# Designing an antibody Fv against DsrH

The target is the bacterial sulfur relay protein DsrH.

Target sequence: MILHHIQTSVMADNALSTCLRYIYPTDSILLSSDAVNCLLQTQWQQALADVKLFVLQDDVVARGLFDRLMIILASEAAGSFDIIDYSQFVEQSLLHDKVITW

Starting Fv, with VH and VL each numbered sequentially: VH: QVQLLESGGKLVKPGGSLRLSCAASGFTLSDYAMIWIRQAPGKGLEWISYIRSSGDTIIYADSLMGRFTISRDNAKNSLYLQMNSLRTEDTAVYYCARDNRRYYSDDDHFRLLGHWGQGTLVTVSS VL: DIVMTQSPLSLPVTPGEPASISCRSSQSLNYRSYLHLLEWYLQKPGQSPQLLIYLGKYRFSGVPDRFSGSGSGTDFTLKISRVEAEDAGVYYCMQSLQAPPTFGGGTKVEIK

The predicted pose of the binder on its target:
Amino acid sequence: MILHHIQTSVMADNALSTCLRYIYPTDSILLSSDAVNCLLQTQWQQALADVKLFVLQDDVVARGLFDRLMIILASEAAGSFDIIDYSQFVEQSLLHDKVITW
Amino acid sequence: QVQLLESGGKLVKPGGSLRLSCAASGFTLSDYAMIWIRQAPGKGLEWISYIRSSGDTIIYADSLMGRFTISRDNAKNSLYLQMNSLRTEDTAVYYCARDNRRYYSDDDHFRLLGHWGQGTLVTVSS
Amino acid sequence: DIVMTQSPLSLPVTPGEPASISCRSSQSLNYRSYLHLLEWYLQKPGQSPQLLIYLGKYRFSGVPDRFSGSGSGTDFTLKISRVEAEDAGVYYCMQSLQAPPTFGGGTKVEIK
Repeated sequence: MILHHIQTSVMADNALSTCLRYIYPTDSILLSSDAVNCLLQTQWQQALADVKLFVLQDDVVARGLFDRLMIILASEAAGSFDIIDYSQFVEQSLLHDKVITW
Repeated sequence: QVQLLESGGKLVKPGGSLRLSCAASGFTLSDYAMIWIRQAPGKGLEWISYIRSSGDTIIYADSLMGRFTISRDNAKNSLYLQMNSLRTEDTAVYYCARDNRRYYSDDDHFRLLGHWGQGTLVTVSS
Repeated sequence: DIVMTQSPLSLPVTPGEPASISCRSSQSLNYRSYLHLLEWYLQKPGQSPQLLIYLGKYRFSGVPDRFSGSGSGTDFTLKISRVEAEDAGVYYCMQSLQAPPTFGGGTKVEIK
């Protein structure tokens, strides 16, 4: 059970798309930094719909995305995700066998 | 297209037992937390129990005193409530509901009960 | 358990006028600085409850913008800017901070 950490924009590199190609069903993804912006795009909402997904709260707030992501979270068109803080991130890192940063 | 349909409510004598069913369509029931909620005639809503999407964690309201059991059958896409040692105060409409959140890191927080069944009436009377 | 107290119990409203419903919790519902784990439901006559507002202030899909939620800590308010006939029913608040989730006693909105 691996926690995959994606920090870069989907416009900057292929980190997220490559991660999705190799991810196992028991794995999780954490979006932080500029990667949090991908959830504004329908194609990425759909690509992540079946993934256990975490999004780092401080990065969402810093980018002014919190209200938009709350609306997306309640939408039936998108998959679910959790907006988590630092202490929840630490907890998830300890619950997974390892963390891989892409 | 998401639908929940409760069934099995009827008149039962005190001390009796009854199993309620909730048939789900338009979604895979095991992907979501599912909840039973009841409403006594002329009264408010009372949370009863829920089963997490994992199926390994089942939580009951303390007021049930161990008399009710929530379960599900993934092959039939159905949720159940087994009610034992029924009392007159268990007379209510019983609703099943789905939490709209799918993958949770924190199953005890933030419930979005976006879909409810029509309810099934259980009457416990002599 | 967290106790949820609603007021008023009954609220007769003339169509087109505003309505305001109060919900108070026995404990703060604040979570992670930005979240208020409180929901509002409407049960219209003869119907199942329907979700209106989640996390204190966000409208659920399909809910008209005349509905708004506000508040923090222990005190929350649901407002209807101009009540319509279809808004009649019983409004419930629910806390989702602790298991078991608990509902307020309800506020019956009646159209005069």

All structures and outcomes here are computed predictions, and none has been tested experimentally.

## Around CDR-H3

Problem 1. The starting design has no reliable pose, so its contacts are unknown. If we swap in VH S105K and F110I, both in CDR-H3, does its predicted hold on the target change?

Solution. Yes, the modelled hold weakens. The mutant has no reliable pose either, so contacts cannot explain why.

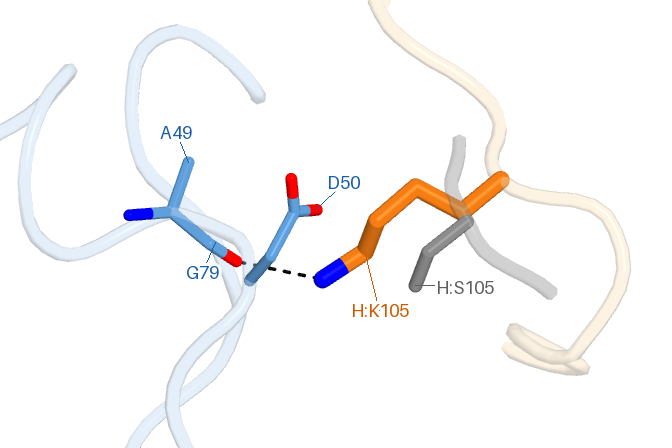
VH S105K near target A49, D50 and G79, with the old side chain gray, the new one orange and target residues blue. In every panel, a dashed line is a polar contact in that particular model; a bond that most other predictions lack is treated as absent in the text.

Problem 2. VH R98 and L112 also lie in CDR-H3, with no known partners. Is the R98S, L112V mutant predicted to bind less well than the start?

Solution. Yes, less well. Both side chains shrink and a positive charge goes, but the pose stays uncertain and neither substitution can be singled out.

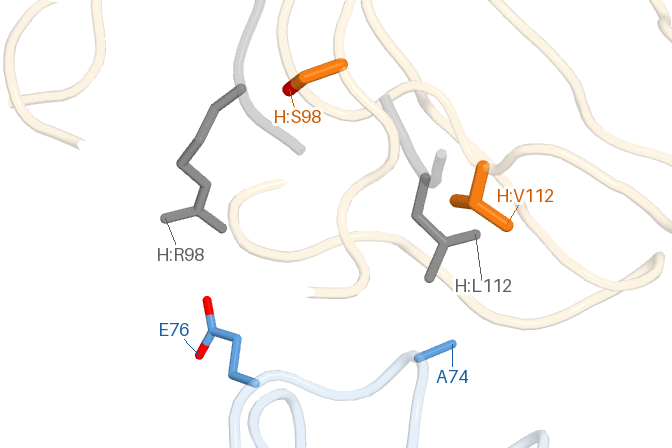
VH R98S and L112V with target A74 and E76.

Problem 3. Does VH N100D, which puts a negative charge at another unplaced CDR-H3 position, leave the target bound more firmly in the model?

Solution. No, less firmly. No dependable pose emerges to suggest a reason.

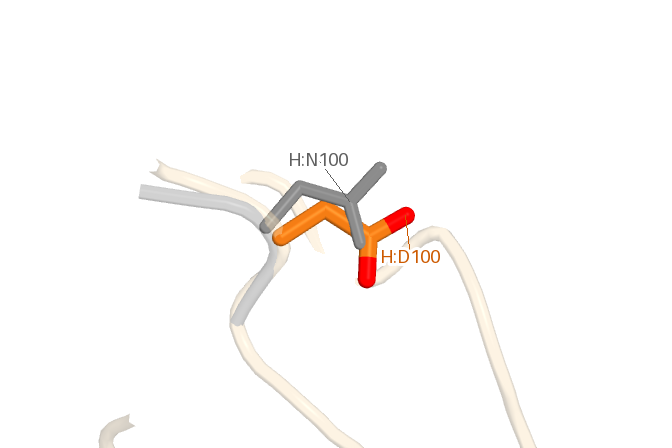
VH N100D, with no target residue near enough to draw.

Problem 4. If we replace two arginines of unknown role, with VH R101L in CDR-H3 and VL R32D in CDR-L1, does the predicted hold change?

Solution. Yes, it weakens. The pair makes the binder more negative, but without a settled pose the cause is unclear.

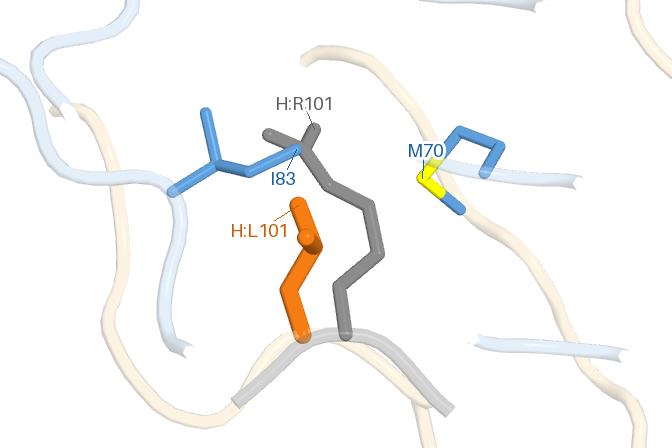
VH R101L with target M70 and I83.

Problem 5. VH H109 in CDR-H3 likewise has no established contact. Is H109R predicted to bind less well than the start?

Solution. No, it is predicted to bind better, and it becomes the best design so far. The complex now has a usable pose, yet VH R109 makes no consistent contact with the target. The effect may be indirect, perhaps through loop shape or overall charge.

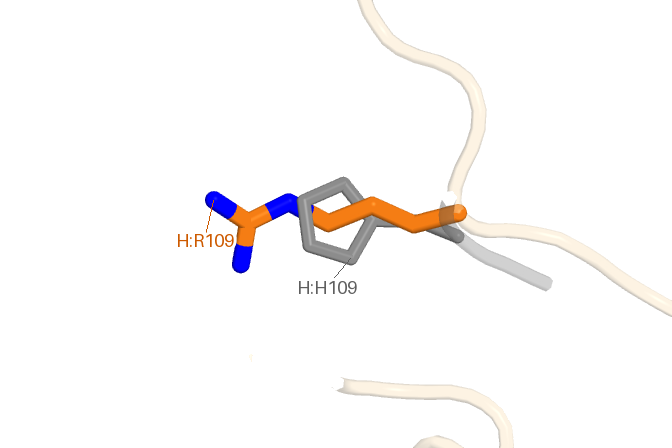
VH H109R, with no target residue near enough to draw.

Problem 6. In this pose, VH R98 forms a salt bridge with target E76. Does R98G leave the target bound more firmly in the model?

Solution. No, less firmly. Glycine has no lasting target contact. The hydrogen bond from VH H115 to target E76 also goes, as does the packing of VL Y34 on target Q57. The arginine's charge probably helps anchor the loop, consistent with the earlier R98S mutant.

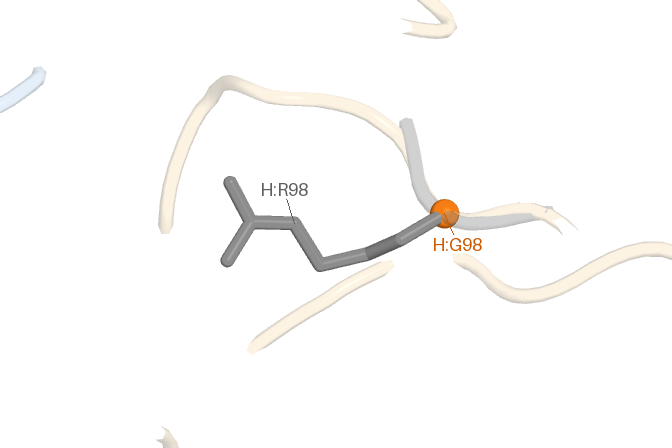
VH R98G, with no target residue near enough to draw.

## The light-chain loops

Problem 7. VL Y34 in CDR-L1 packs against target Q57 and F66. If we swap in Y34R, does the predicted hold change?

Solution. Yes, it weakens greatly, and the pose becomes unreliable. In this setting, a flexible, charged side chain seems a poor substitute for a ring lying against helical residues.

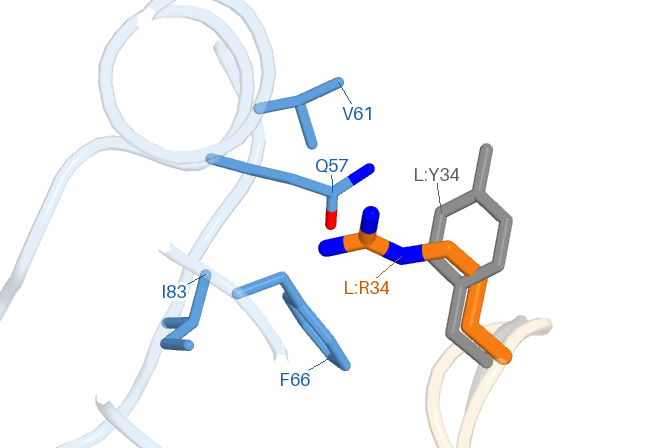
VL Y34R with target Q57, V61, F66 and I83.

Problem 8. VL L35 in CDR-L1 rests on target F66. VL Y58 in CDR-L2 hydrogen-bonds to target D67 and lies against D67 and M70. Is the L35I, Y58F mutant predicted to bind less well than the best design so far?

Solution. Yes, far less well, with no trustworthy pose. Losing the hydroxyl that bonds to D67 is a plausible cause, but the two substitutions are not separated.

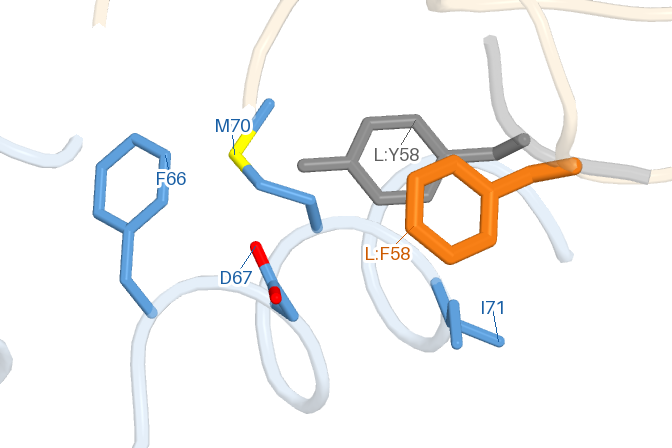
VL Y58F with target F66, D67, M70 and I71.

Problem 9. Does VL Y58E, replacing that same partner of target D67 and M70, leave the target bound more firmly in the model?

Solution. No, far less firmly, and the pose is again lost. Glutamate probably repels D67, and it offers neither a hydrogen-bond donor nor a ring to cover M70.

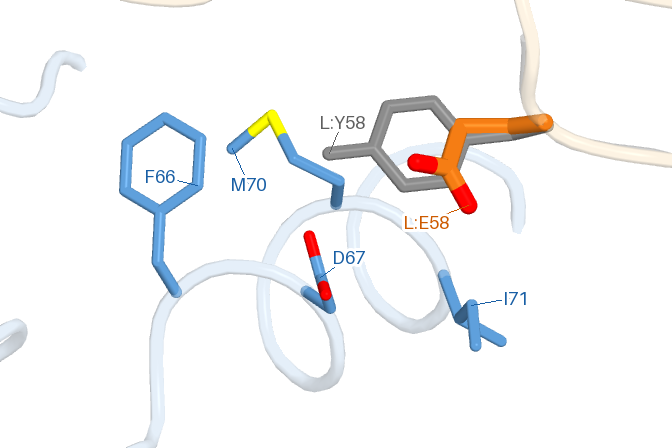
VL Y58E with target F66, D67, M70 and I71.

## CDR-H3 and CDR-L1

Problem 10. VH Y104 in CDR-H3 packs on target S80, and VL R32 hydrogen-bonds to the backbone of target I83. If we swap in VH Y104H and VL R32N, does the predicted hold change?

Solution. Yes, it strengthens, and both substitutions are kept. VH H104 lies against target D50. VL N32 retains the backbone bond and adds one to target Q57. A short amide may suit this polar spot, though either substitution could account for the gain.

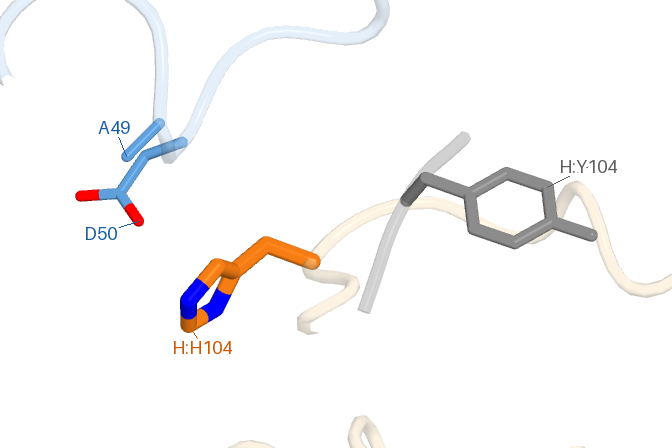
VH Y104H with target A49 and D50.

Problem 11. VL Y34 now covers target V61 as well as Q57 and F66. Is Y34R predicted to bind less well than this best design so far?

Solution. Yes, far less well, leaving no reliable pose. Arginine alone again seems unable to take over this largely nonpolar packing.

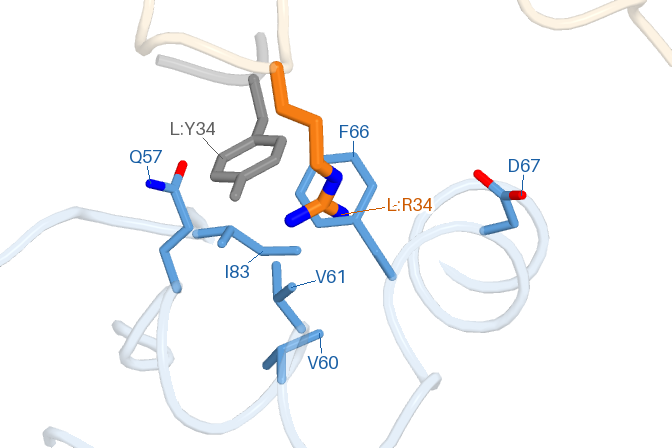
VL Y34R with target Q57, V61, F66 and their neighbours.

Problem 12. VH N100 hydrogen-bonds to target E76 and the backbone of A74, while VL L35 rests on target F66. Do VH N100L and VL L35I leave the target bound more firmly in the model?

Solution. Yes, more firmly, and both are carried forward. VH L100 packs on target A74, and VL I35 stays on F66. Elsewhere, VH Y103 gains packing on target D50, while VH R101 loses a hydrogen bond to target S80 and VH L112 leaves A74.

Nonpolar cover may suit the small A74 better than polar bonds do, although the credit belongs to the pair. Since L35I is tolerated here, Y58F looks the likelier culprit in Problem 8.

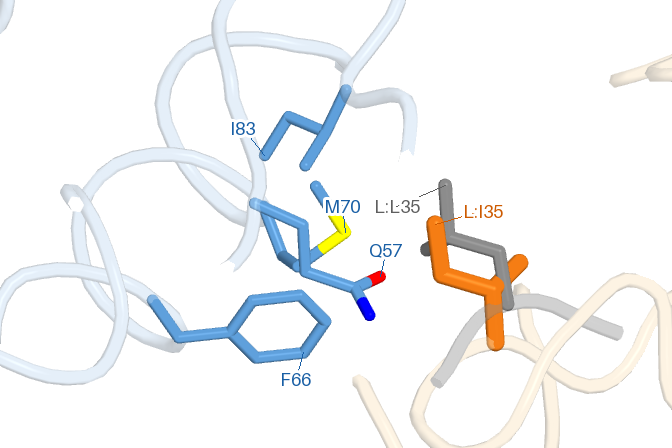
VL L35I with target Q57, F66, M70 and I83.

Problem 13. VL Y34 still packs on target Q57, V61 and F66. If we swap in Y34N, does the predicted hold change?

Solution. Yes, it weakens greatly, and no dependable pose remains. Asparagine is probably too short and polar to span the patch.

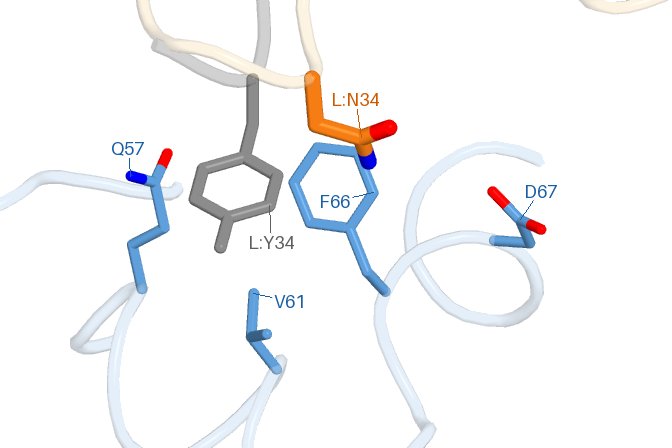
VL Y34N with target Q57, V61, F66 and D67.

Problem 14. VL S33 only grazes target Q57, beside the patch covered by VL Y34. Is the S33Q, Y34R mutant predicted to bind less well than the best design so far?

Solution. No, about as well, and it is not adopted. VL Q33 has no steady contact, but VL R34 packs on all three of the tyrosine's partners. VH R101 regains its bond to target S80, VH H104 replaces Y103 against target D50, and VL Y31 packs on target I84.

Arginine's long carbon chain can apparently cover the patch in some settings. Whether S33Q or the substitutions from Problem 12 allow this is unresolved.

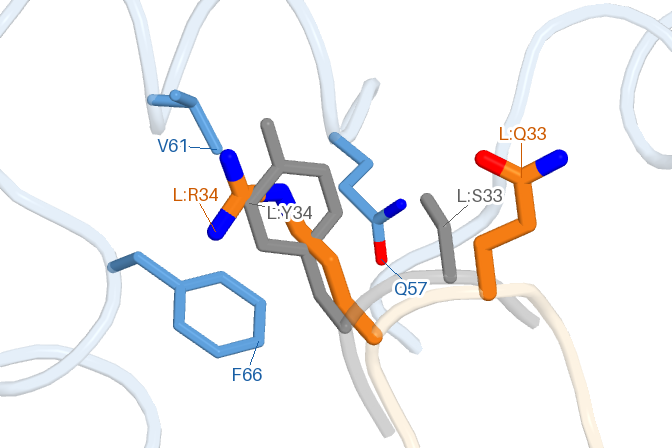
VL S33Q and Y34R with target Q57, V61 and F66.

Problem 15. VH S105 in CDR-H3 just brushes target K52 and D82. Does S105T leave the target bound more firmly in the model?

Solution. No, about as firmly, so serine stays. Threonine makes the same faint contacts, suggesting that its extra methyl group finds little to pack against.

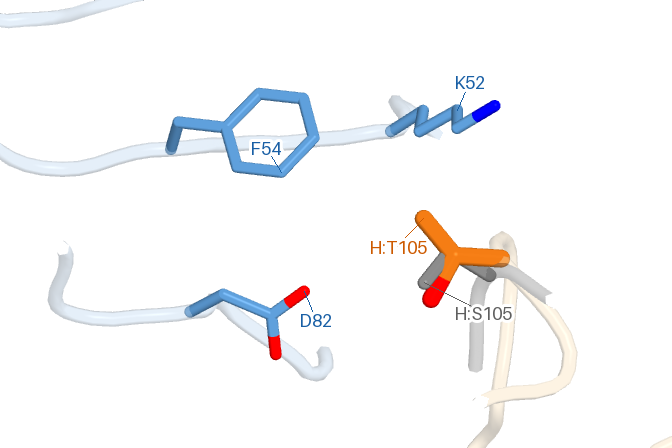
VH S105T with target K52, F54 and D82.

## Around CDR-L2

Problem 16. Framework residue VL Y54 hydrogen-bonds to the backbone of target M70 and packs on M70 and A74. VL Y58 bonds to target D67 and packs on D67 and M70. If we swap in Y54F and Y58F, does the predicted hold change?

Solution. Yes, it weakens greatly. VL F54 keeps only target A74, while VL F58 packs on target F66, D67 and M70. Both rings still touch the target but both hydrogen bonds are gone, suggesting that at least one hydroxyl matters.

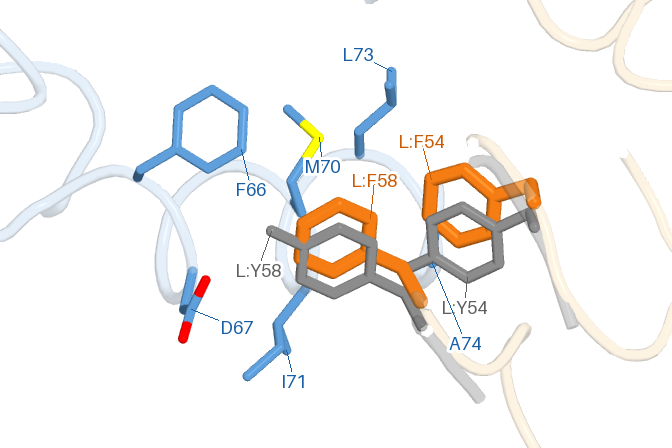
VL Y54F and Y58F with target F66, D67, M70, A74 and their neighbours.

## What DsrH wants from a binder

The best design overall is the mutant from Problem 12, carrying VH N100L, Y104H and H109R with VL R32N and L35I. It is predicted to bind far better than the start, with moderate confidence in its interface.

Final sequence: VH: QVQLLESGGKLVKPGGSLRLSCAASGFTLSDYAMIWIRQAPGKGLEWISYIRSSGDTIIYADSLMGRFTISRDNAKNSLYLQMNSLRTEDTAVYYCARDLRRYHSDDDRFRLLGHWGQGTLVTVSS VL: DIVMTQSPLSLPVTPGEPASISCRSSQSLNYNSYIHLLEWYLQKPGQSPQLLIYLGKYRFSGVPDRFSGSGSGTDFTLKISRVEAEDAGVYYCMQSLQAPPTFGGGTKVEIK

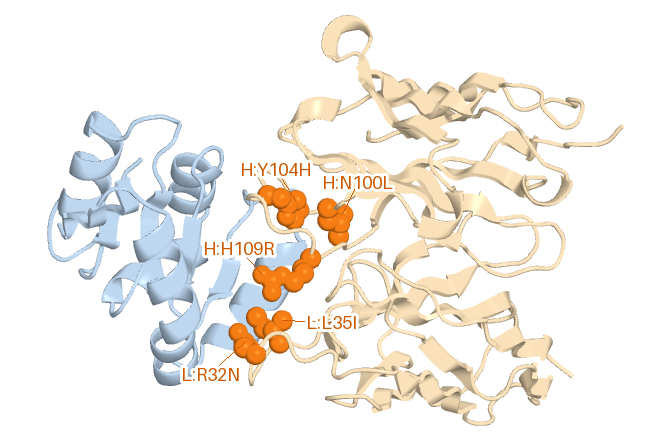
The final complex, with the target pale blue, the binder pale orange and side chains that differ from the start as orange spheres.

On the target's helices, the predictions favor packing edged with hydrogen bonds. VL Y34 covers target Q57, V61 and F66, with nonpolar VL I35 alongside and the VL N32 amide bonding to Q57. VL Y54 and Y58 combine rings against target M70 with hydrogen bonds to its backbone and to D67. VH L100 supplies nonpolar cover for target A74.

Against the target's acidic residues, they favor positive charges and hydrogen-bond donors. VH R98 and H115 engage target E76. VH R101 pairs with target D82 while also contacting L73 and the F81 backbone, and VH R102 pairs with target D50 and bonds through its backbone to S80. VH Y103 meets target A49 and D50, and VL Y31 meets target Q88. Most of these roles rest on the modelled pose alone. Arginine is also favored at VH 109, for reasons the contacts do not reveal.

The predictions argue against stripping VH R98 of its side chain, placing an acid opposite target D67, or removing the hydroxyls of VL Y54 and Y58 together. At VL 34 they disfavor a short polar residue, and arginine matches tyrosine in only one setting, so tyrosine remains the safer choice.